Designing a minibinder against a carboxypeptidase-like regulatory domain

The starting design is a 63-residue minibinder that lies along a beta strand of its target, a carboxypeptidase-like regulatory domain-containing protein from Streptomycetaceae. Every structure and outcome here is computed, and none is measured.

Target sequence: MHVNPPKHWGKYAGTVLGADDAGGTAPLAGATVRLDAKTSSHTLTTAEDGTFALWLDARDAPLTVTVTKDGYQPATAKVKIEKGETTIGDFTLKKAP

Starting binder sequence: SPFLAAILETAREFLEMQGISPRDQRIILRRVAREVRRSGRTHYTVSEIRRIALRLIRALRAQ

The binder's short strand and its flanking residues pair with the target through backbone hydrogen bonds: Thr42 with target Asp90, Tyr44 with target Ile88, and Val46 with target Thr86. Binder His43 hydrogen bonds to target Tyr12, while Thr45 and Ser47 meet target Glu85. Near the binder's N-terminus, Pro2 rests against target Thr15 and Leu17, and Phe3 and Ala6 cover target Ile88. Each mutant is built on, and compared with, the best design so far, called the working design.

1. Problem: Binder Phe3 lies over target Ile88, Gly89 and Asp90, while His43 bonds to target Tyr12 and touches Val79, Thr87 and Gly89. What do F3L and H43N do together? Solution: Predicted affinity falls sharply, and the mutant cannot be placed reliably on the target. Losing either ring could leave a gap, and this pair does not separate their effects.

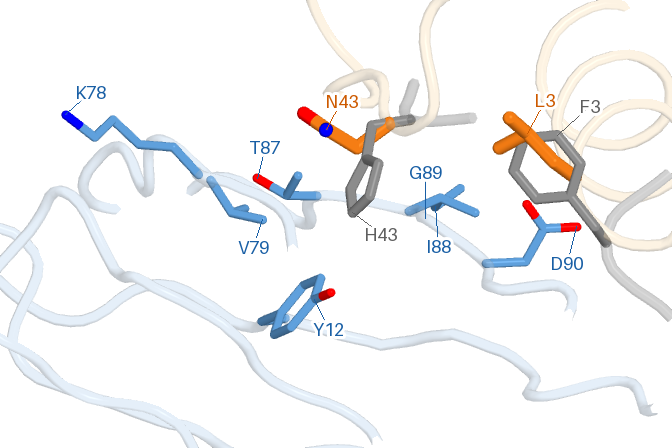
F3L and H43N near target Tyr12, Val79, Ile88 and Asp90, with old side chains in gray, new ones in orange and target residues in blue. Only one of the repeated predictions is pictured each time, with dashes for its possible hydrogen bonds; the text follows the consensus of the predictions, so the two can differ.

2. Problem: Thr10, in the binder's first helix, only grazes target Ile88. How does T10A fare? Solution: Predicted affinity rises, and this becomes the working design. Ala10 has no lasting target contact, and His43 loses touch with target Thr87, so the contacts do not explain the gain. Alanine's greater preference for helices may help.

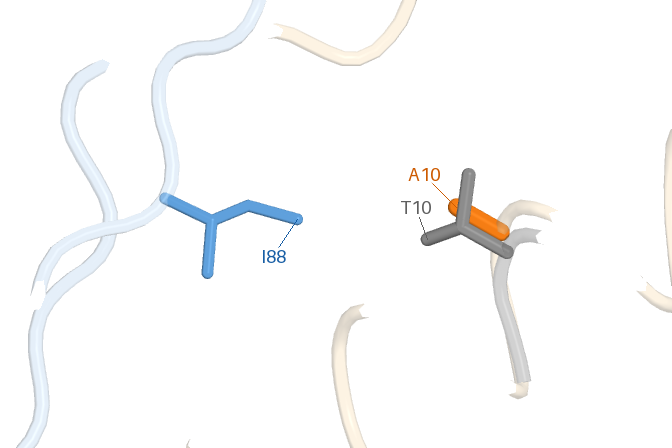
T10A beside target Ile88.

3. Problem: Binder Phe3 covers target Ile88 through Asp90, and Ser47, in the third helix, hydrogen bonds to target Glu85 through backbone and side chain. What follows from F3V with S47D? Solution: There is a large fall in predicted affinity, and no dependable binding arrangement emerges. Aspartate may repel Glu85, and valine covers less surface than phenylalanine, so either could be responsible.

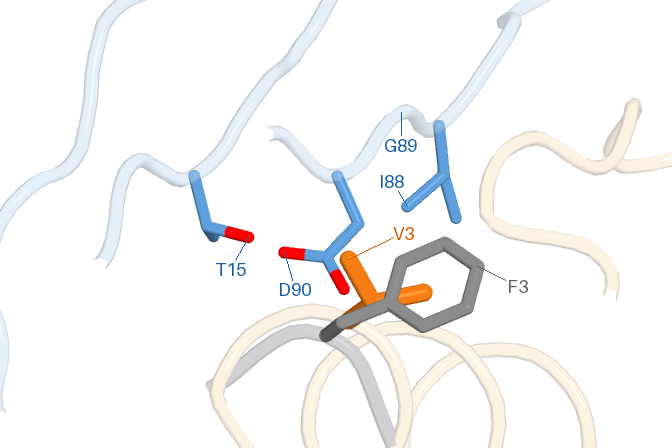
F3V, with the mutant laid onto the earlier pose, near target Thr15, Ile88, Gly89 and Asp90.

4. Problem: Ile7, in the binder's first helix, sits against target Ile88. What happens with I7M, which is also hydrophobic? Solution: Predicted affinity falls steeply. Met7 still reaches Ile88, so the contacts give no clear cause. A flexible, unbranched chain may fit this spot less snugly than isoleucine.

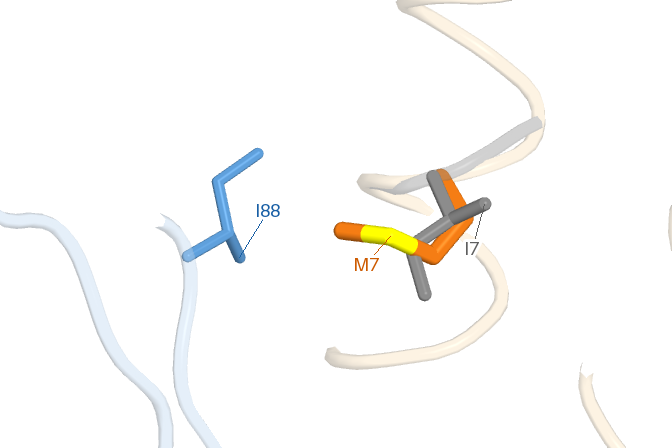
I7M beside target Ile88.

5. Problem: Binder Thr42, in the loop before the strand, pairs its backbone with that of target Asp90. What does T42N do? Solution: The mutant's predicted affinity falls a long way. The backbone bond survives, but neighbouring His43 loses its hydrogen bond to target Tyr12 and its packing with Tyr12 and Val79. Threonine probably helps hold the histidine in position.

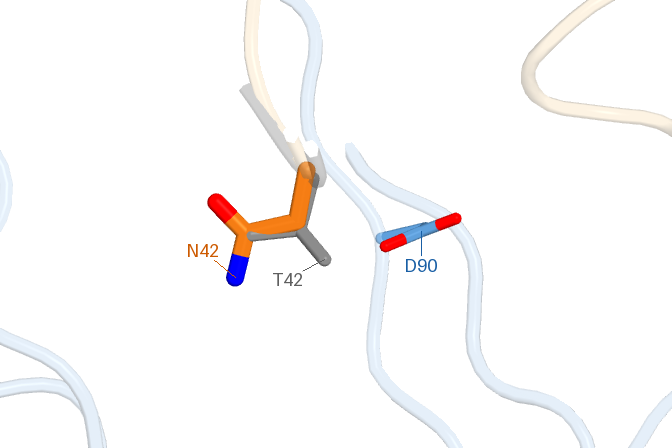
T42N beside target Asp90.

6. Problem: Both the backbone and the hydroxyl of binder Ser47 bond to target Glu85. How does S47Y compare? Solution: Predicted affinity falls sharply. Only the backbone bond remains, probably because tyrosine carries its hydroxyl too far out to stand in for serine's.

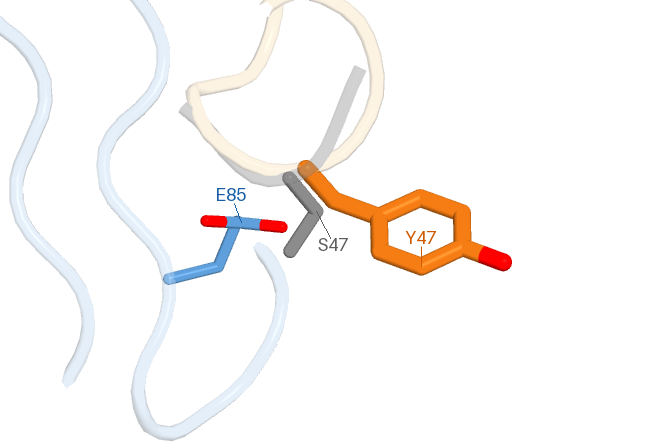
S47Y beside target Glu85.

7. Problem: Binder Phe3 rests on target Ile88, Gly89 and Asp90, and Thr45, in the binder's strand, leans on target Glu85. What comes of F3L with T45I? Solution: Predicted affinity falls. Ile45 keeps the Glu85 contact and Leu3 gains a backbone bond to Asp90, but Leu3 misses Gly89 and binder Ala6 leaves Ile88. Looser packing may be the cost, though neither substitution is isolated. Since this mutant still docks with Leu3, H43N looks the likelier disruptor in the first mutant.

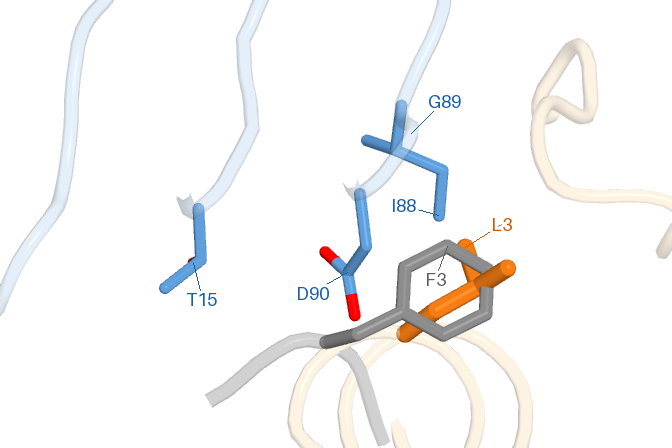
F3L near target Thr15, Ile88, Gly89 and Asp90.

8. Problem: Binder Ile7 nestles against target Ile88. What is the effect of I7V, which keeps the branch and removes a carbon? Solution: A fall in predicted affinity follows. Val7 hardly reaches Ile88. Together with the methionine result, this suggests that both length and shape matter here.

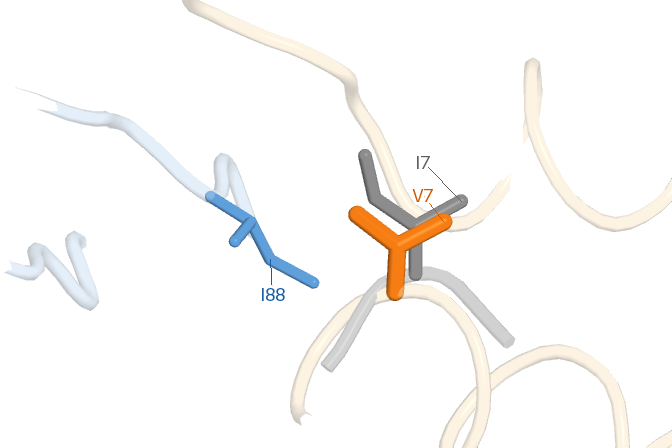
I7V beside target Ile88.

9. Problem: Binder Phe3 covers target Ile88 through Asp90, while Leu4 in the same loop and Arg50 in the third helix have no regular target partner. What do F3R, L4I and R50K bring? Solution: Predicted affinity rises, and all three enter the working design. Arg3 only brushes target Leu17, and Ile4 and Lys50 make no lasting contact. Binder Pro2 leaves target Thr15, Ala6 trades target Ile88 for Gly14, and both Ala6 and Ile7 gain backbone bonds to target Asp90. The N-terminal region seems to resettle so that the start of the helix meets Asp90, a good match because free backbone NH groups there suit a carboxylate. No single substitution can be credited.

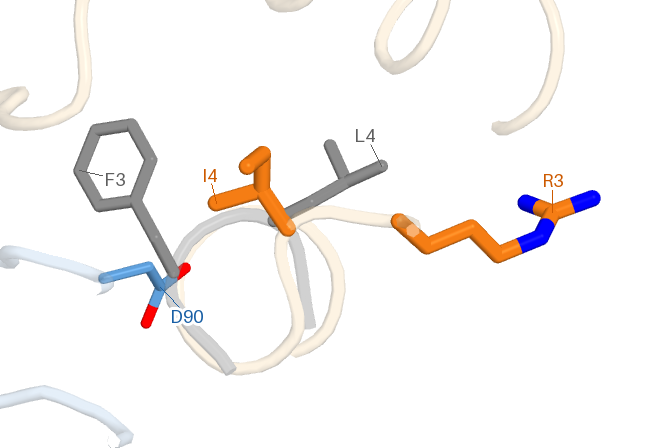
F3R and L4I near target Asp90, with the old binder laid onto the new pose.

10. Problem: In this new working design, Ser47 still bonds to target Glu85 through backbone and side chain. How does S47Y fare here? Solution: Predicted affinity again falls. Tyr47 scarcely meets Glu85, and binder Thr45 loses both its packing and a hydrogen bond it makes with that glutamate in the working design. Tyrosine appears to disturb the polar cluster without offering a replacement.

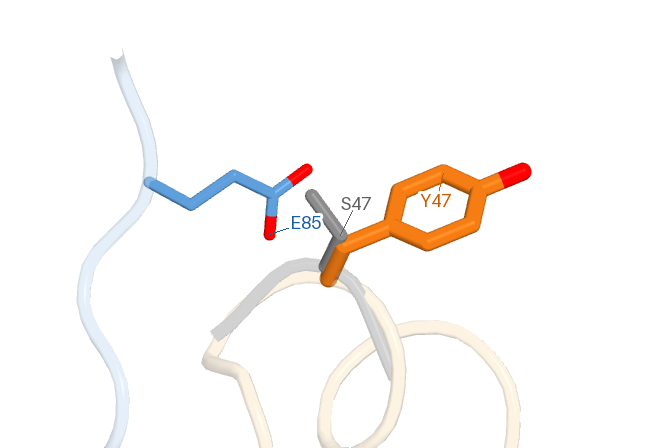
S47Y next to target Glu85.

11. Problem: Binder Ala5, in the N-terminal loop, lightly touches target Thr15 and Asp90, and Tyr44 pairs backbones with target Ile88. What results from A5L with Y44Q? Solution: Predicted affinity falls heavily, leaving no trustworthy model of the complex. Glutamine may support the strand less well than tyrosine, or leucine may crowd the area around Asp90.

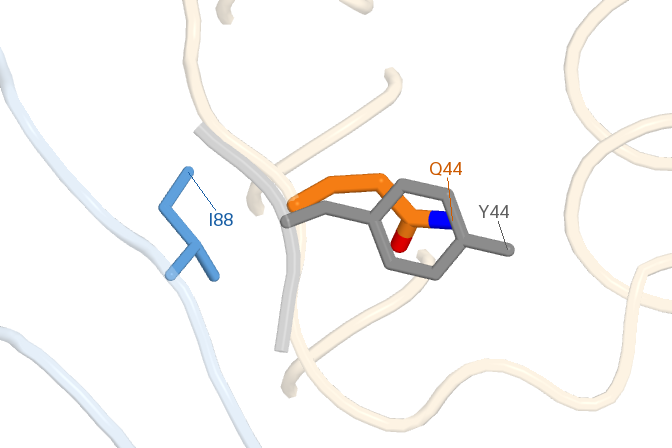
Y44Q beside target Ile88.

12. Problem: Binder Ile4 has no regular target contact, Ala5 skims target Thr15 and Asp90, and His43 bonds to target Tyr12 amid Val79, Gly89 and Phe91. What do I4L, A5R and H43N do? Solution: The fall in predicted affinity is large, and the binder's placement becomes uncertain. Both mutants carrying H43N behave this way, suggesting that asparagine cannot fill the histidine's site, although other substitutions accompany it each time.

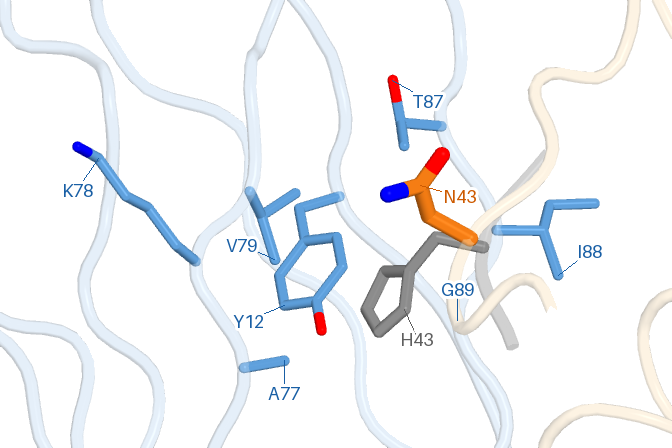
H43N, with the mutant laid onto the earlier pose, near target Tyr12, Val79, Thr87 and Gly89.

13. Problem: Binder Ser47 hydrogen bonds to the negatively charged target Glu85. What does S47R change? Solution: Predicted affinity holds about level, and the working design keeps serine. Arg47 lies against Glu85 and forms salt bridges with it and target Glu82, while the hydrogen bonds that Ser47 and Thr45 make to Glu85 disappear. The gains and losses plausibly cancel.

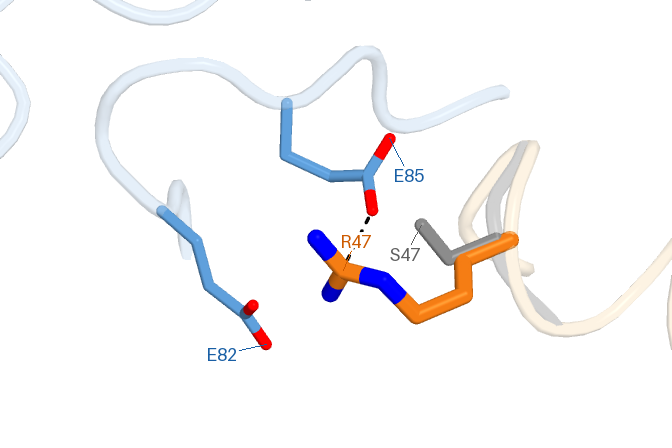
S47R with target Glu82 and Glu85.

14. Problem: Ile4, in the binder's N-terminal loop, makes no consistent contact with the target. Where does I4K lead? Solution: Predicted affinity falls steeply. Lys4 has no consistent partner either, so direct contacts cannot account for this. Isoleucine may help shape the loop, or an added positive charge beside Arg3 may unsettle it.

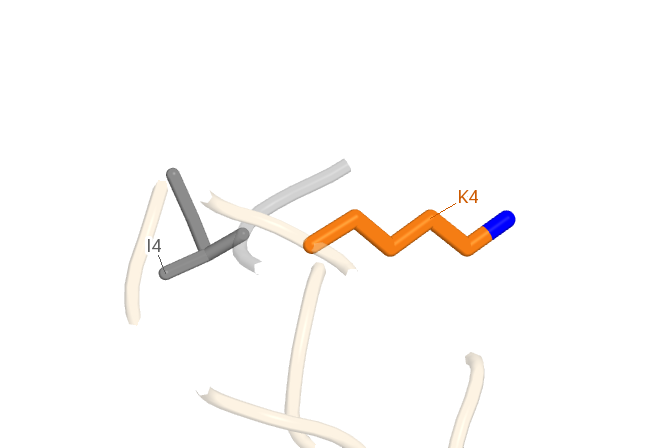
I4K, with the old binder laid onto the new pose and no target residue close enough to draw.

15. Problem: Binder Arg3 brushes target Leu17, Ala6 sits on target Gly14 with a backbone bond to Asp90, and Ser47 bonds to target Glu85. How do R3Y, A6G and S47K fare together? Solution: Predicted affinity falls greatly, and no reliable arrangement is found. Glycine may loosen the helix and give up the Gly14 contact, but either of the other substitutions could contribute.

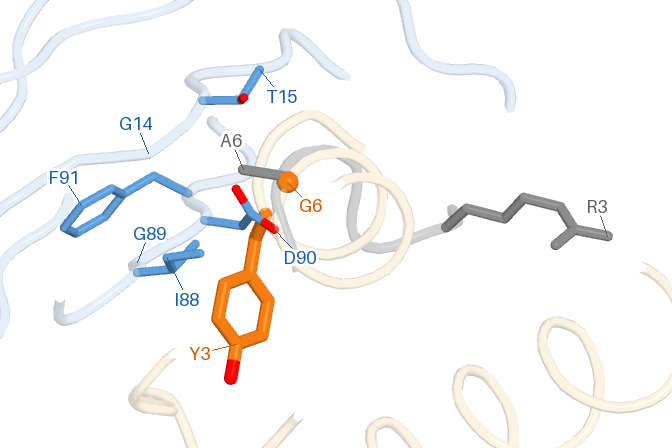
R3Y and A6G, with the mutant laid onto the earlier pose, near target Gly14, Thr15, Ile88 and Asp90.

16. Problem: Binder Pro2, near the tip of the chain, just reaches target Thr25. What does P2T do? Solution: Predicted affinity is essentially unchanged, so proline stays. Thr2 makes the same glancing contact, suggesting that this position contributes little. Binder Val46 gains a backbone bond to target Glu85 without evident benefit.

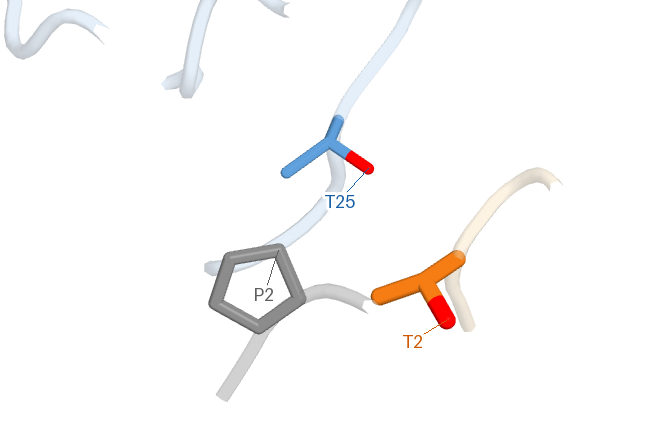
P2T near target Thr25, with the old binder laid onto the new pose.

17. Problem: Binder Ala6 lies against target Gly14 and bonds through its backbone to Asp90, while Ile57, in the binder's third helix, has no regular target partner. What follows from A6S with I57R? Solution: Predicted affinity rises, and the working design takes both. Ser6 keeps alanine's contacts and adds hydrogen bonds to the backbone and side chain of target Thr15, although binder Thr45 loses its hydrogen bond to target Glu85. Arg57 makes no lasting target contact. Serine's small polar group is a plausible source of the gain, but an indirect effect of Arg57 cannot be excluded.

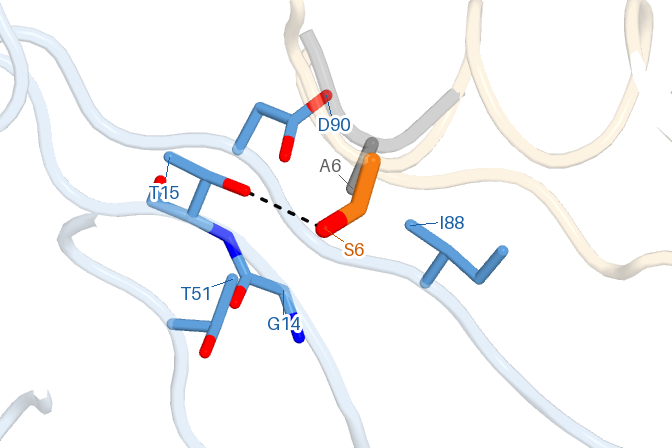
A6S near target Gly14, Thr15 and Asp90.

This last mutant is the best design overall. It carries F3R, L4I, A6S, T10A, R50K and I57R, its interface is modelled with confidence, and its predicted affinity is far above that of the starting design.

Final binder sequence: SPRIASILEAAREFLEMQGISPRDQRIILRRVAREVRRSGRTHYTVSEIKRIALRLRRALRAQ

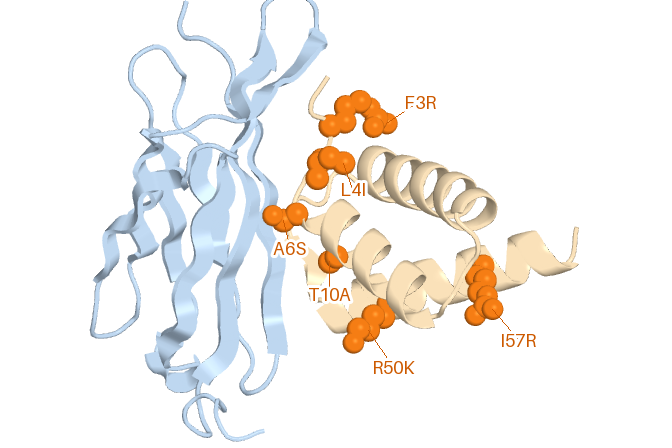
The whole final complex, with the target in pale blue, the binder in pale orange and side chains that differ from the start as orange spheres.

The predictions favor a binder whose backbone at positions 42, 44 and 46 pairs with target Asp90, Ile88 and Thr86. Along that stretch they favor histidine at 43, bonded to target Tyr12 and nestled among Val79, Gly89 and Phe91, with threonine at 42 apparently steadying it. Binder Tyr44 and Thr45 are worth keeping, though each is changed only alongside another substitution. Position 47 does best with a side chain that engages target Glu85, and serine and arginine serve about equally.

At the start of the binder's first helix, the predictions favor backbone bonds to target Asp90, a small residue such as serine at 6 to meet target Gly14 and Thr15, and isoleucine at 7 against target Ile88. They disfavor methionine or valine at 7, asparagine at 42 and probably at 43, tyrosine at 47, and lysine at 4, a position that matters even without a consistent target contact.